Student: The target is a putative acetyltransferase from the PVC group of bacteria, and the binder is a nanobody, with residues numbered sequentially along each chain.
Target sequence: MEVREIAYQSPEYQAELELRNQVLRIPLGLCVYDDPLDEEHDQWHYGLFNGQQLVGCVIALPKSPTHVKLRQMAIDASQQKSGCGRLLLTTVEQQLVGRGISSIELAARAVVAEFYEKLGYHRCGDEFVEVGIAHITMQKQLS
Starting nanobody: EVQLVESGGGVVQPGGSLRLSCVASRIGYRLIIIAWYRQTPGNQRDWLATITIKGNAYYADSVKGRFTVSRDNAKNTVYLQMNSLRPEDTALYYCRDPDFDYWGQGTLVTVSS

This is the structural model for those sequences.
Amino acid sequence: MEVREIAYQSPEYQAELELRNQVLRIPLGLCVYDDPLDEEHDQWHYGLFNGQQLVGCVIALPKSPTHVKLRQMAIDASQQKSGCGRLLLTTVEQQLVGRGISSIELAARAVVAEFYEKLGYHRCGDEFVEVGIAHITMQKQLS
Amino acid sequence: EVQLVESGGGVVQPGGSLRLSCVASRIGYRLIIIAWYRQTPGNQRDWLATITIKGNAYYADSVKGRFTVSRDNAKNTVYLQMNSLRPEDTALYYCRDPDFDYWGQGTLVTVSS
Repeated sequence: MEVREIAYQSPEYQAELELRNQVLRIPLGLCVYDDPLDEEHDQWHYGLFNGQQLVGCVIALPKSPTHVKLRQMAIDASQQKSGCGRLLLTTVEQQLVGRGISSIELAARAVVAEFYEKLGYHRCGDEFVEVGIAHITMQKQLS
Repeated sequence: EVQLVESGGGVVQPGGSLRLSCVASRIGYRLIIIAWYRQTPGNQRDWLATITIKGNAYYADSVKGRFTVSRDNAKNTVYLQMNSLRPEDTALYYCRDPDFDYWGQGTLVTVSS
């Protein structure tokens, strides 16, 4: 499996949108095509590929020259519990260091916060609840 | 680049009501999921309520039954209706887009006789 950057509005971006829709939006009764997609042109999109098939994605939203928020992390249901999330996230972290990023934040579902804690993230407040699922902000300093 | 803007705060007597509003600073930025918070000095922000663009709403136990979150999609505006206000509800109130992590500057609510 390979992690690659996805170009905005490429064919791979369309695959990213469909994966996000299936994993993140449909379970909430929402549609990804209602999202403010025109805001995504200056964010960094990463895909996890098995050959040509997109099986995971995450977006890095720059908040400052050295700080990003990760958003829209999605892993295809067929790859759940296969270590794909760890591979995607650790590879993206390495690429972000190469871009001069020194810290990351994300919002995690509380039920999976331990996954991020094992990867060096820590809880830092600003929780919310949606569809009965608590989310909490987590942060990591990159060296 | 996008800021959220809260309004509708003020001074109210105990038992009174206020309605807060949340809008985006950029025309055309659609509010998909919005969460409300409040903060008192020296404390973390407390989550109060969340609403999705489809109108599904979720509440913290501390405000359930007294606060109602709603939206008018034609105006791209989210509201927090606060009823039966108590002195303990005195705080700075924020709306947040938790996906892009956009916040407002906050609107002050004071519950005092």
Structures and effects alike are computed: each effect reflects how a structure prediction model scores the interface, and no experiment has confirmed any of them.

Student: The first design carries Asp101Glu, in the nanobody's CDR3. What does the longer acid do?

Tutor: The predicted effect is close to neutral, so the starting nanobody stays the current lead. Asp101 packs against the target's Lys69 but sits near the target's Glu105, a like charge. Glu101 forms a salt bridge with Lys69, yet the clash of charge with Glu105 remains. That leftover repulsion may offset the gain.

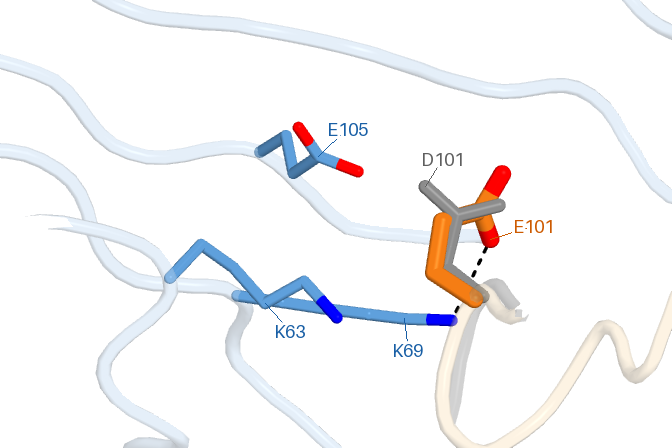
Asp101Glu in close-up, old side chain gray and new one orange, with the target's Lys63, Lys69 and Glu105 in blue. The close-ups each come from a single predicted structure, whose polar contacts are dashed; the discussion ignores those that don't recur across predictions.

Student: Next is Phe100Tyr + Asp101Ser, two neighbors in CDR3. How does the pair fare?

Tutor: This design is predicted to bind more tightly, and both mutations carry forward into the current lead. Phe100 packs on the target's Pro36, Glu39, Leu61 and Arg71. Tyr100 keeps all but Pro36 and adds a hydrogen bond to the target's Gln43. Ser101 still packs on Lys69, and it replaces the like charge near Glu105 with a hydrogen bond to it. Added polar contacts and relieved repulsion plausibly both help, but the mutations arrive together, so neither can take the credit alone.

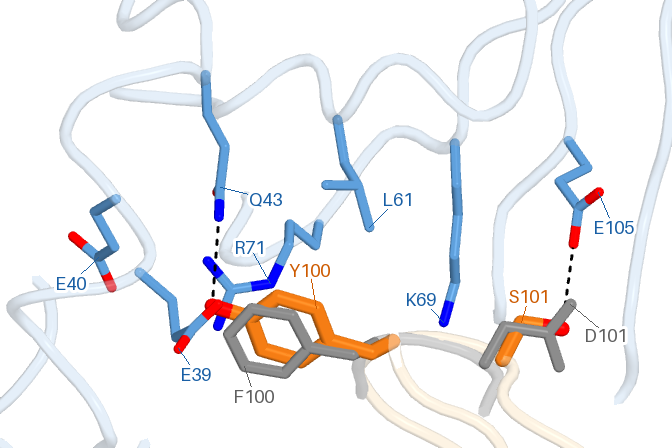
Phe100Tyr + Asp101Ser in close-up, with the target's Glu39, Glu40, Gln43, Leu61, Lys69, Arg71 and Glu105.

Student: What about Tyr100Trp, a larger aromatic ring at that CDR3 position?

Tutor: It is strongly disfavored by the calculation, and Tyr100 stays. Trp100 touches more of the target, packing on Pro36, Glu39, Glu40, Gln43, Leu61 and Arg71, but the hydrogen bond to Gln43 is gone. Elsewhere, the binder's Tyr37 and Arg96 lose contacts with the target's Asp126. The likely problem is bulk: more contact at one spot seems to come at the expense of others.

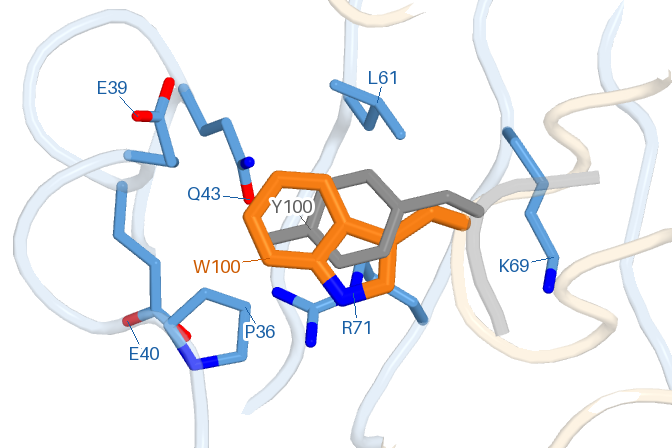
Tyr100Trp in close-up, with the target's Pro36, Glu39, Glu40, Gln43, Leu61, Lys69 and Arg71.

Student: Then Tyr100Arg puts a positive charge in the same place. Does the target accept it?

Tutor: Not well: the design is predicted to bind more weakly, so the current lead is unchanged. Arg100 gains a salt bridge with the target's Asp35 and still packs on Pro36, Leu61 and Arg71. It loses the Gln43 hydrogen bond, though, and brings its positive charge close to that of Arg71. Repulsion there probably outweighs the new salt bridge.

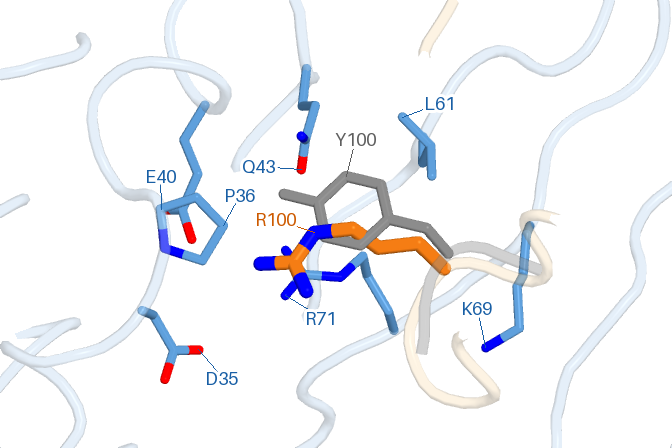
Tyr100Arg in close-up, with the target's Asp35, Pro36, Glu40, Gln43, Leu61, Lys69 and Arg71.

Student: Moving to CDR1, Tyr29Arg swaps an aromatic ring for a long, charged chain. What follows?

Tutor: The predicted effect is positive, and Arg29 joins the current lead. Tyr29 packs on the target's Pro36 and Glu39. Arg29 keeps both contacts and adds a salt bridge with Glu39, while the nearby Arg26 of the binder now pairs with the target's Asp38. This part of the target is rich in acids, so a positive charge is a natural match.

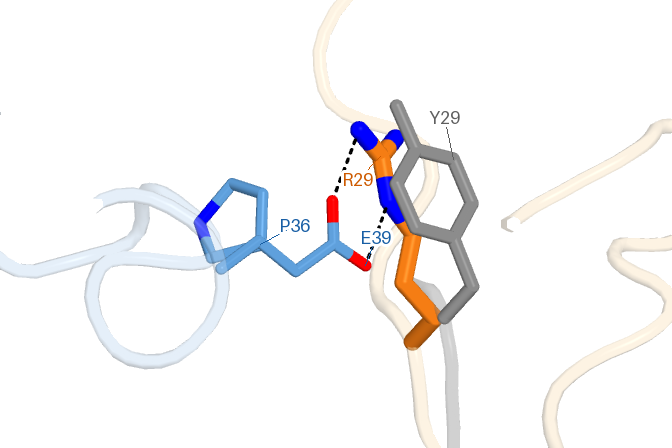
Tyr29Arg in close-up, with the target's Pro36 and Glu39.

Student: Back in CDR3, what if Tyr100Leu keeps the position greasy but removes the ring?

Tutor: It is predicted to destabilize the complex by a large margin, so Tyr100 remains. Leu100 still packs on the target's Arg71, and its backbone still bonds to Lys63, but contacts with Pro36 and Leu61 disappear along with the Gln43 hydrogen bond. Several binder contacts with Asp126 are lost too. Leucine probably has neither the reach nor the polar group this spot rewards.

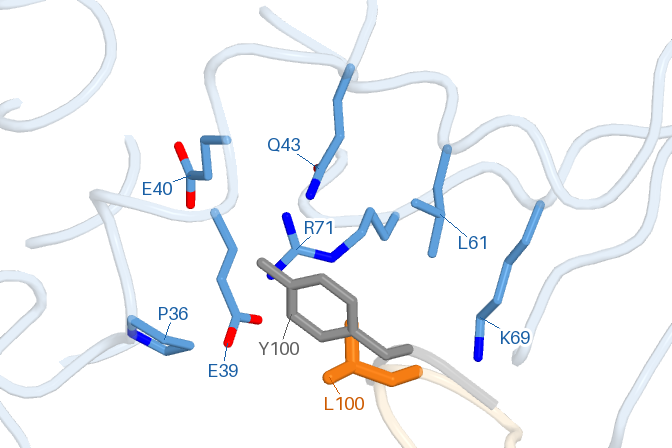
Tyr100Leu in close-up, with the target's Pro36, Glu39, Glu40, Gln43, Leu61, Lys69 and Arg71.

Student: Ile32Val trims a CDR1 side chain slightly. Is that noticeable?

Tutor: Hardly; the calculation sees no real difference, and Ile32 is kept. Ile32 packs on the target's Asp34 and Asp35, whereas Val32 makes only faint contact there and with Pro36. The binder's Lys54 picks up a salt bridge with Asp34, which may make up for the thinner packing.

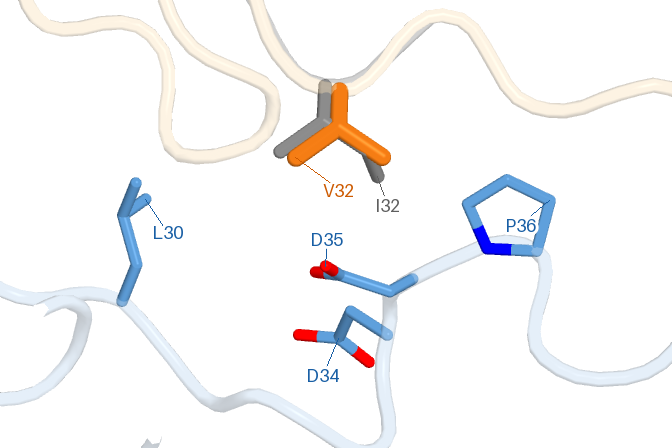
Ile32Val in close-up, with the target's Leu30, Asp34, Asp35 and Pro36.

Student: Arg29Glu reverses the charge at the CDR1 position changed earlier. What does that do?

Tutor: It is expected to hurt badly, and Arg29 stays. Arg29 has its salt bridge with the target's Glu39, but with Glu29 the model no longer settles on a reliable arrangement of the two proteins, so there are no new contacts to read. Placing a negative charge against an acidic patch is the likely cause.

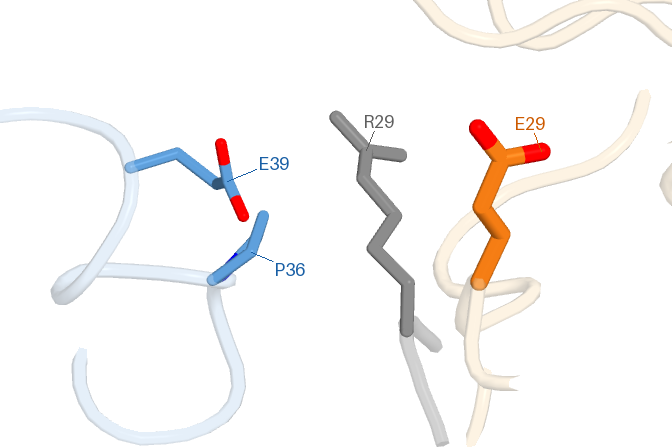
Arg29Glu in close-up, with the target's Pro36 and Glu39.

Student: Ser101Thr adds just one methyl group in CDR3. How much can that matter?

Tutor: A great deal, by this prediction: the design is expected to bind far more weakly, and Ser101 is retained. Thr101 keeps hydrogen bonds to the target's Lys63 and Glu105 and still packs on Lys69. The losses are elsewhere, where the binder's Tyr37 gives up contacts with Asp126 and Glu127. The extra bulk may shift the fit, but the contacts don't fully explain so large a drop.

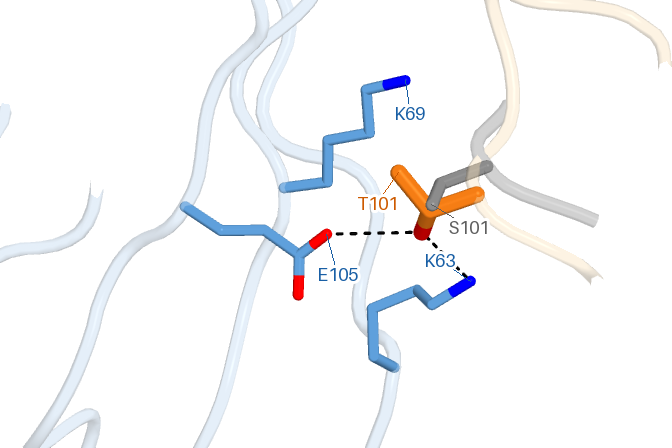
Ser101Thr in close-up, with the target's Lys63, Lys69 and Glu105.

Student: In CDR1, Arg26Lys keeps the positive charge but changes its shape. Does the shape count?

Tutor: Apparently not much, as the predicted effect is about nil and the current lead stands. Arg26 forms salt bridges with the target's Asp38 and Glu39; Lys26 holds only the one with Glu39. Retaining a positive charge seems to be enough here.

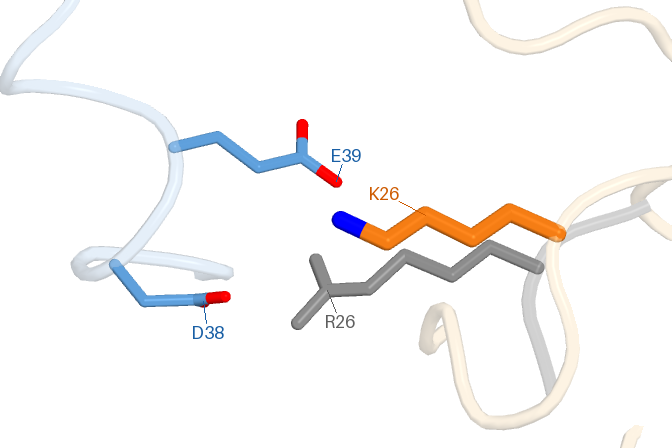
Arg26Lys in close-up, with the target's Asp38 and Glu39.

Student: And Lys54Thr, which removes a charge in CDR2?

Tutor: It is neither favored nor disfavored to any real degree, so Lys54 stays by default. Lys54 packs on the target's Leu30, and Thr54 only brushes Leu30 and Gly29. The original contact is modest, which probably explains why little changes.

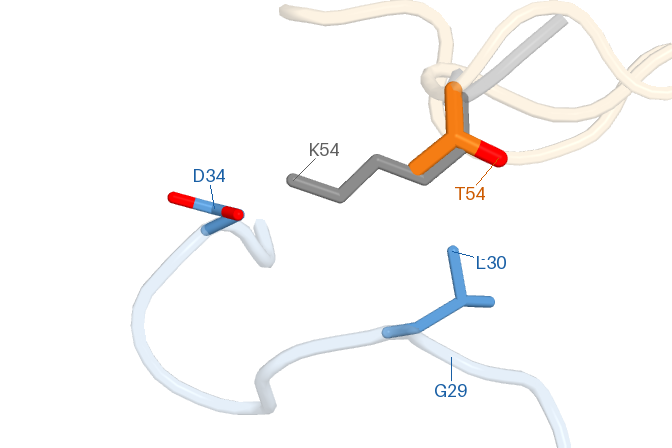
Lys54Thr in close-up, with the target's Gly29, Leu30 and Asp34.

Student: Ile32Phe goes the other way from valine, making that CDR1 side chain larger. What is the result?

Tutor: The predicted effect is negative, and Ile32 holds its place. Phe32 packs on the target's Arg25, Asp35 and Pro36, but it loses Asp34. Around it, Arg26 lets go of Asp38, and Arg30 loses its hydrogen bond to the backbone of Asp34. The larger ring probably crowds the neighboring arginines away from their acidic partners.

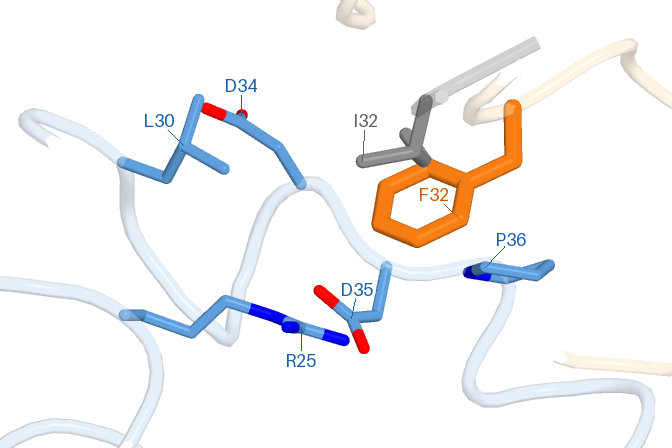
Ile32Phe in close-up, with the target's Arg25, Leu30, Asp34, Asp35 and Pro36.

Student: The next design pairs Arg29Thr + Pro98Ala, one mutation in CDR1 and one in CDR3. How do they do together?

Tutor: Together they are predicted to weaken binding greatly, and neither is kept. Thr29 loses the salt bridge with the target's Glu39 and scarcely reaches it. Ala98 keeps what Pro98 has: packing on Phe128 and a backbone hydrogen bond to Lys69. The contacts point toward the missing charge at 29, but no design tests either mutation alone, so the blame can't be assigned.

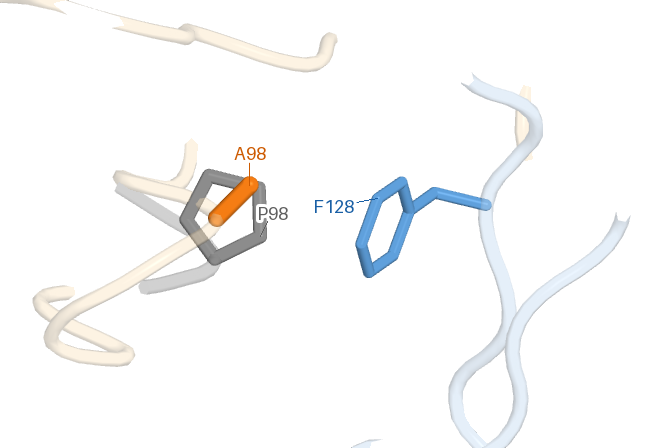
Pro98Ala in close-up, with the target's Phe128.

Student: Asp99Arg reverses a charge in CDR3. What happens there?

Tutor: It is strongly disfavored by the calculation, so Asp99 remains. Asp99 forms salt bridges with the target's Arg25 and Arg71, despite sitting near the like-charged Asp35. With Arg99, the model finds no dependable way to dock the two proteins. A positive charge facing two arginines would be expected to repel them.

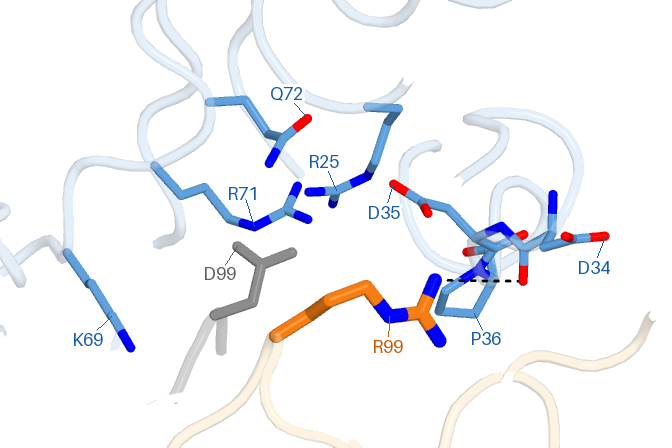
Asp99Arg in close-up, with the target's Arg25, Asp34, Asp35, Pro36, Lys69, Arg71 and Gln72.

Student: In CDR2, Tyr58Asp trades a large ring for a small acid. Does the edge of the interface tolerate it?

Tutor: More than tolerate: the mutation is predicted to stabilize the complex, and Asp58 enters the current lead. Tyr58 packs on the target's Glu130 and Val131. Asp58 packs on Val129 and Val131, and its side chain hydrogen-bonds to the backbone of Val131 and Gly132. A smaller, polar side chain seems to suit this strand edge and loop.

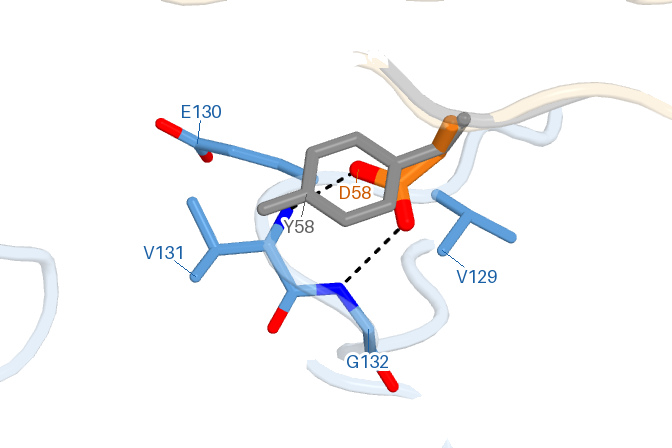
Tyr58Asp in close-up, with the target's Val129, Glu130, Val131 and Gly132.

Student: Asp58Ser then removes the charge but stays small and polar. Is the charge needed?

Tutor: It doesn't appear to be, since the two are predicted to bind about equally well; Asp58 is kept. Ser58 packs only on the target's Val129 and loses the hydrogen bonds to Val131 and Gly132. Those bonds therefore can't be what the prediction depends on, and small size with polarity remains the better guess.

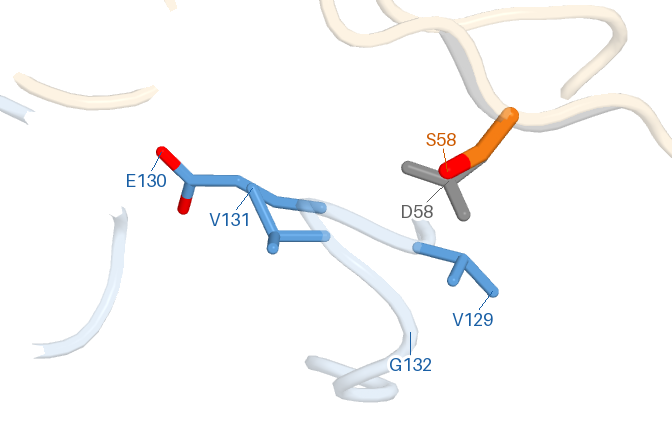
Asp58Ser in close-up, with the target's Val129, Glu130, Val131 and Gly132.

Student: Finally, Asp99Ser neutralizes the CDR3 acid rather than reversing it. Is that gentler?

Tutor: Little comfort there: it is still predicted to destabilize the complex by a wide margin, and Asp99 stays. Ser99 hydrogen-bonds to the target's Arg71 and keeps its backbone bond to Lys69, but both salt bridges, to Arg25 and Arg71, are gone. A polar group alone evidently doesn't replace the negative charge in the model.

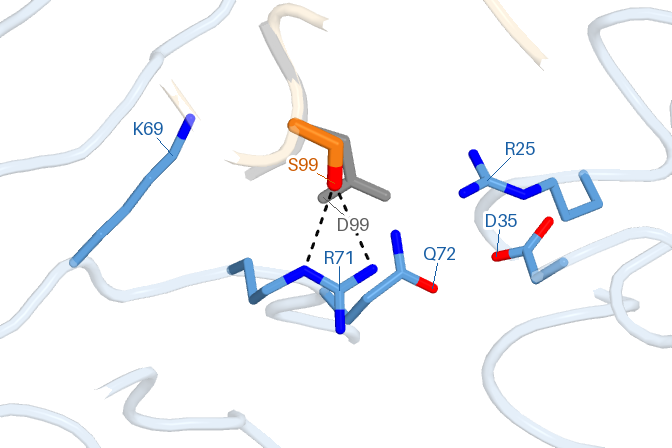
Asp99Ser in close-up, with the target's Arg25, Asp35, Lys69, Arg71 and Gln72.

Student: So which design is the overall best, and what separates it from the start?

Tutor: It is the current lead with Tyr29Arg, Tyr58Asp, Phe100Tyr and Asp101Ser, and it is predicted to bind far more tightly than the starting nanobody.
Final nanobody: EVQLVESGGGVVQPGGSLRLSCVASRIGRRLIIIAWYRQTPGNQRDWLATITIKGNADYADSVKGRFTVSRDNAKNTVYLQMNSLRPEDTALYYCRDPDYSYWGQGTLVTVSS

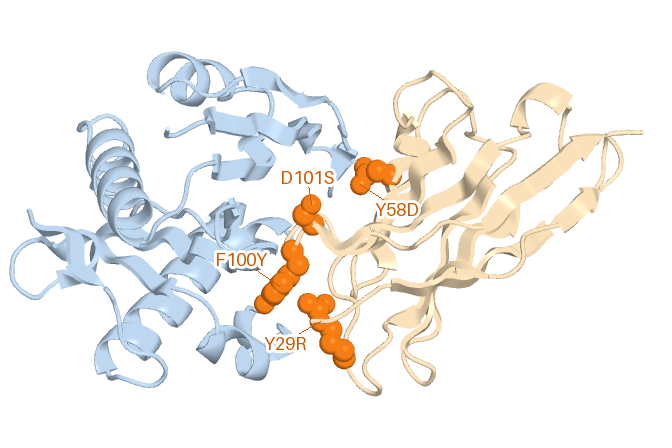
The whole final complex, target in pale blue and nanobody in pale orange, with the side chains that differ from the start as orange spheres.

Student: What does this target want from a binder?

Tutor: The predictions favor matching charge to charge. On the target, Asp34, Asp38 and Glu39 form an acidic patch that calls for positive side chains from CDR1. Arg29 suits it and glutamate there is heavily disfavored, while at 26 either arginine or lysine serves. Position 32, beside them, accepts isoleucine or valine but not the bulk of phenylalanine.

In CDR3, position 99 needs a negative charge facing the target's Arg25 and Arg71; neither serine nor arginine stands in for it. Position 100 favors tyrosine, an aromatic ring with a polar tip near Gln43, over tryptophan, arginine or leucine. Its advantage over phenylalanine is less certain, because that change came with Asp101Ser. At 101, serine is favored over the slightly larger threonine, but its gain over aspartate is tied to the same pair.

In CDR2, position 58 favors a small polar residue over tyrosine, and position 54 matters little. Avoid reversing charge at 29 or 99, and avoid adding bulk at 32, 100 or 101. The contacts that Tyr37, Arg45 and Arg96 make with the target's Asp126 are worth preserving as a precaution, though no design changes those residues directly.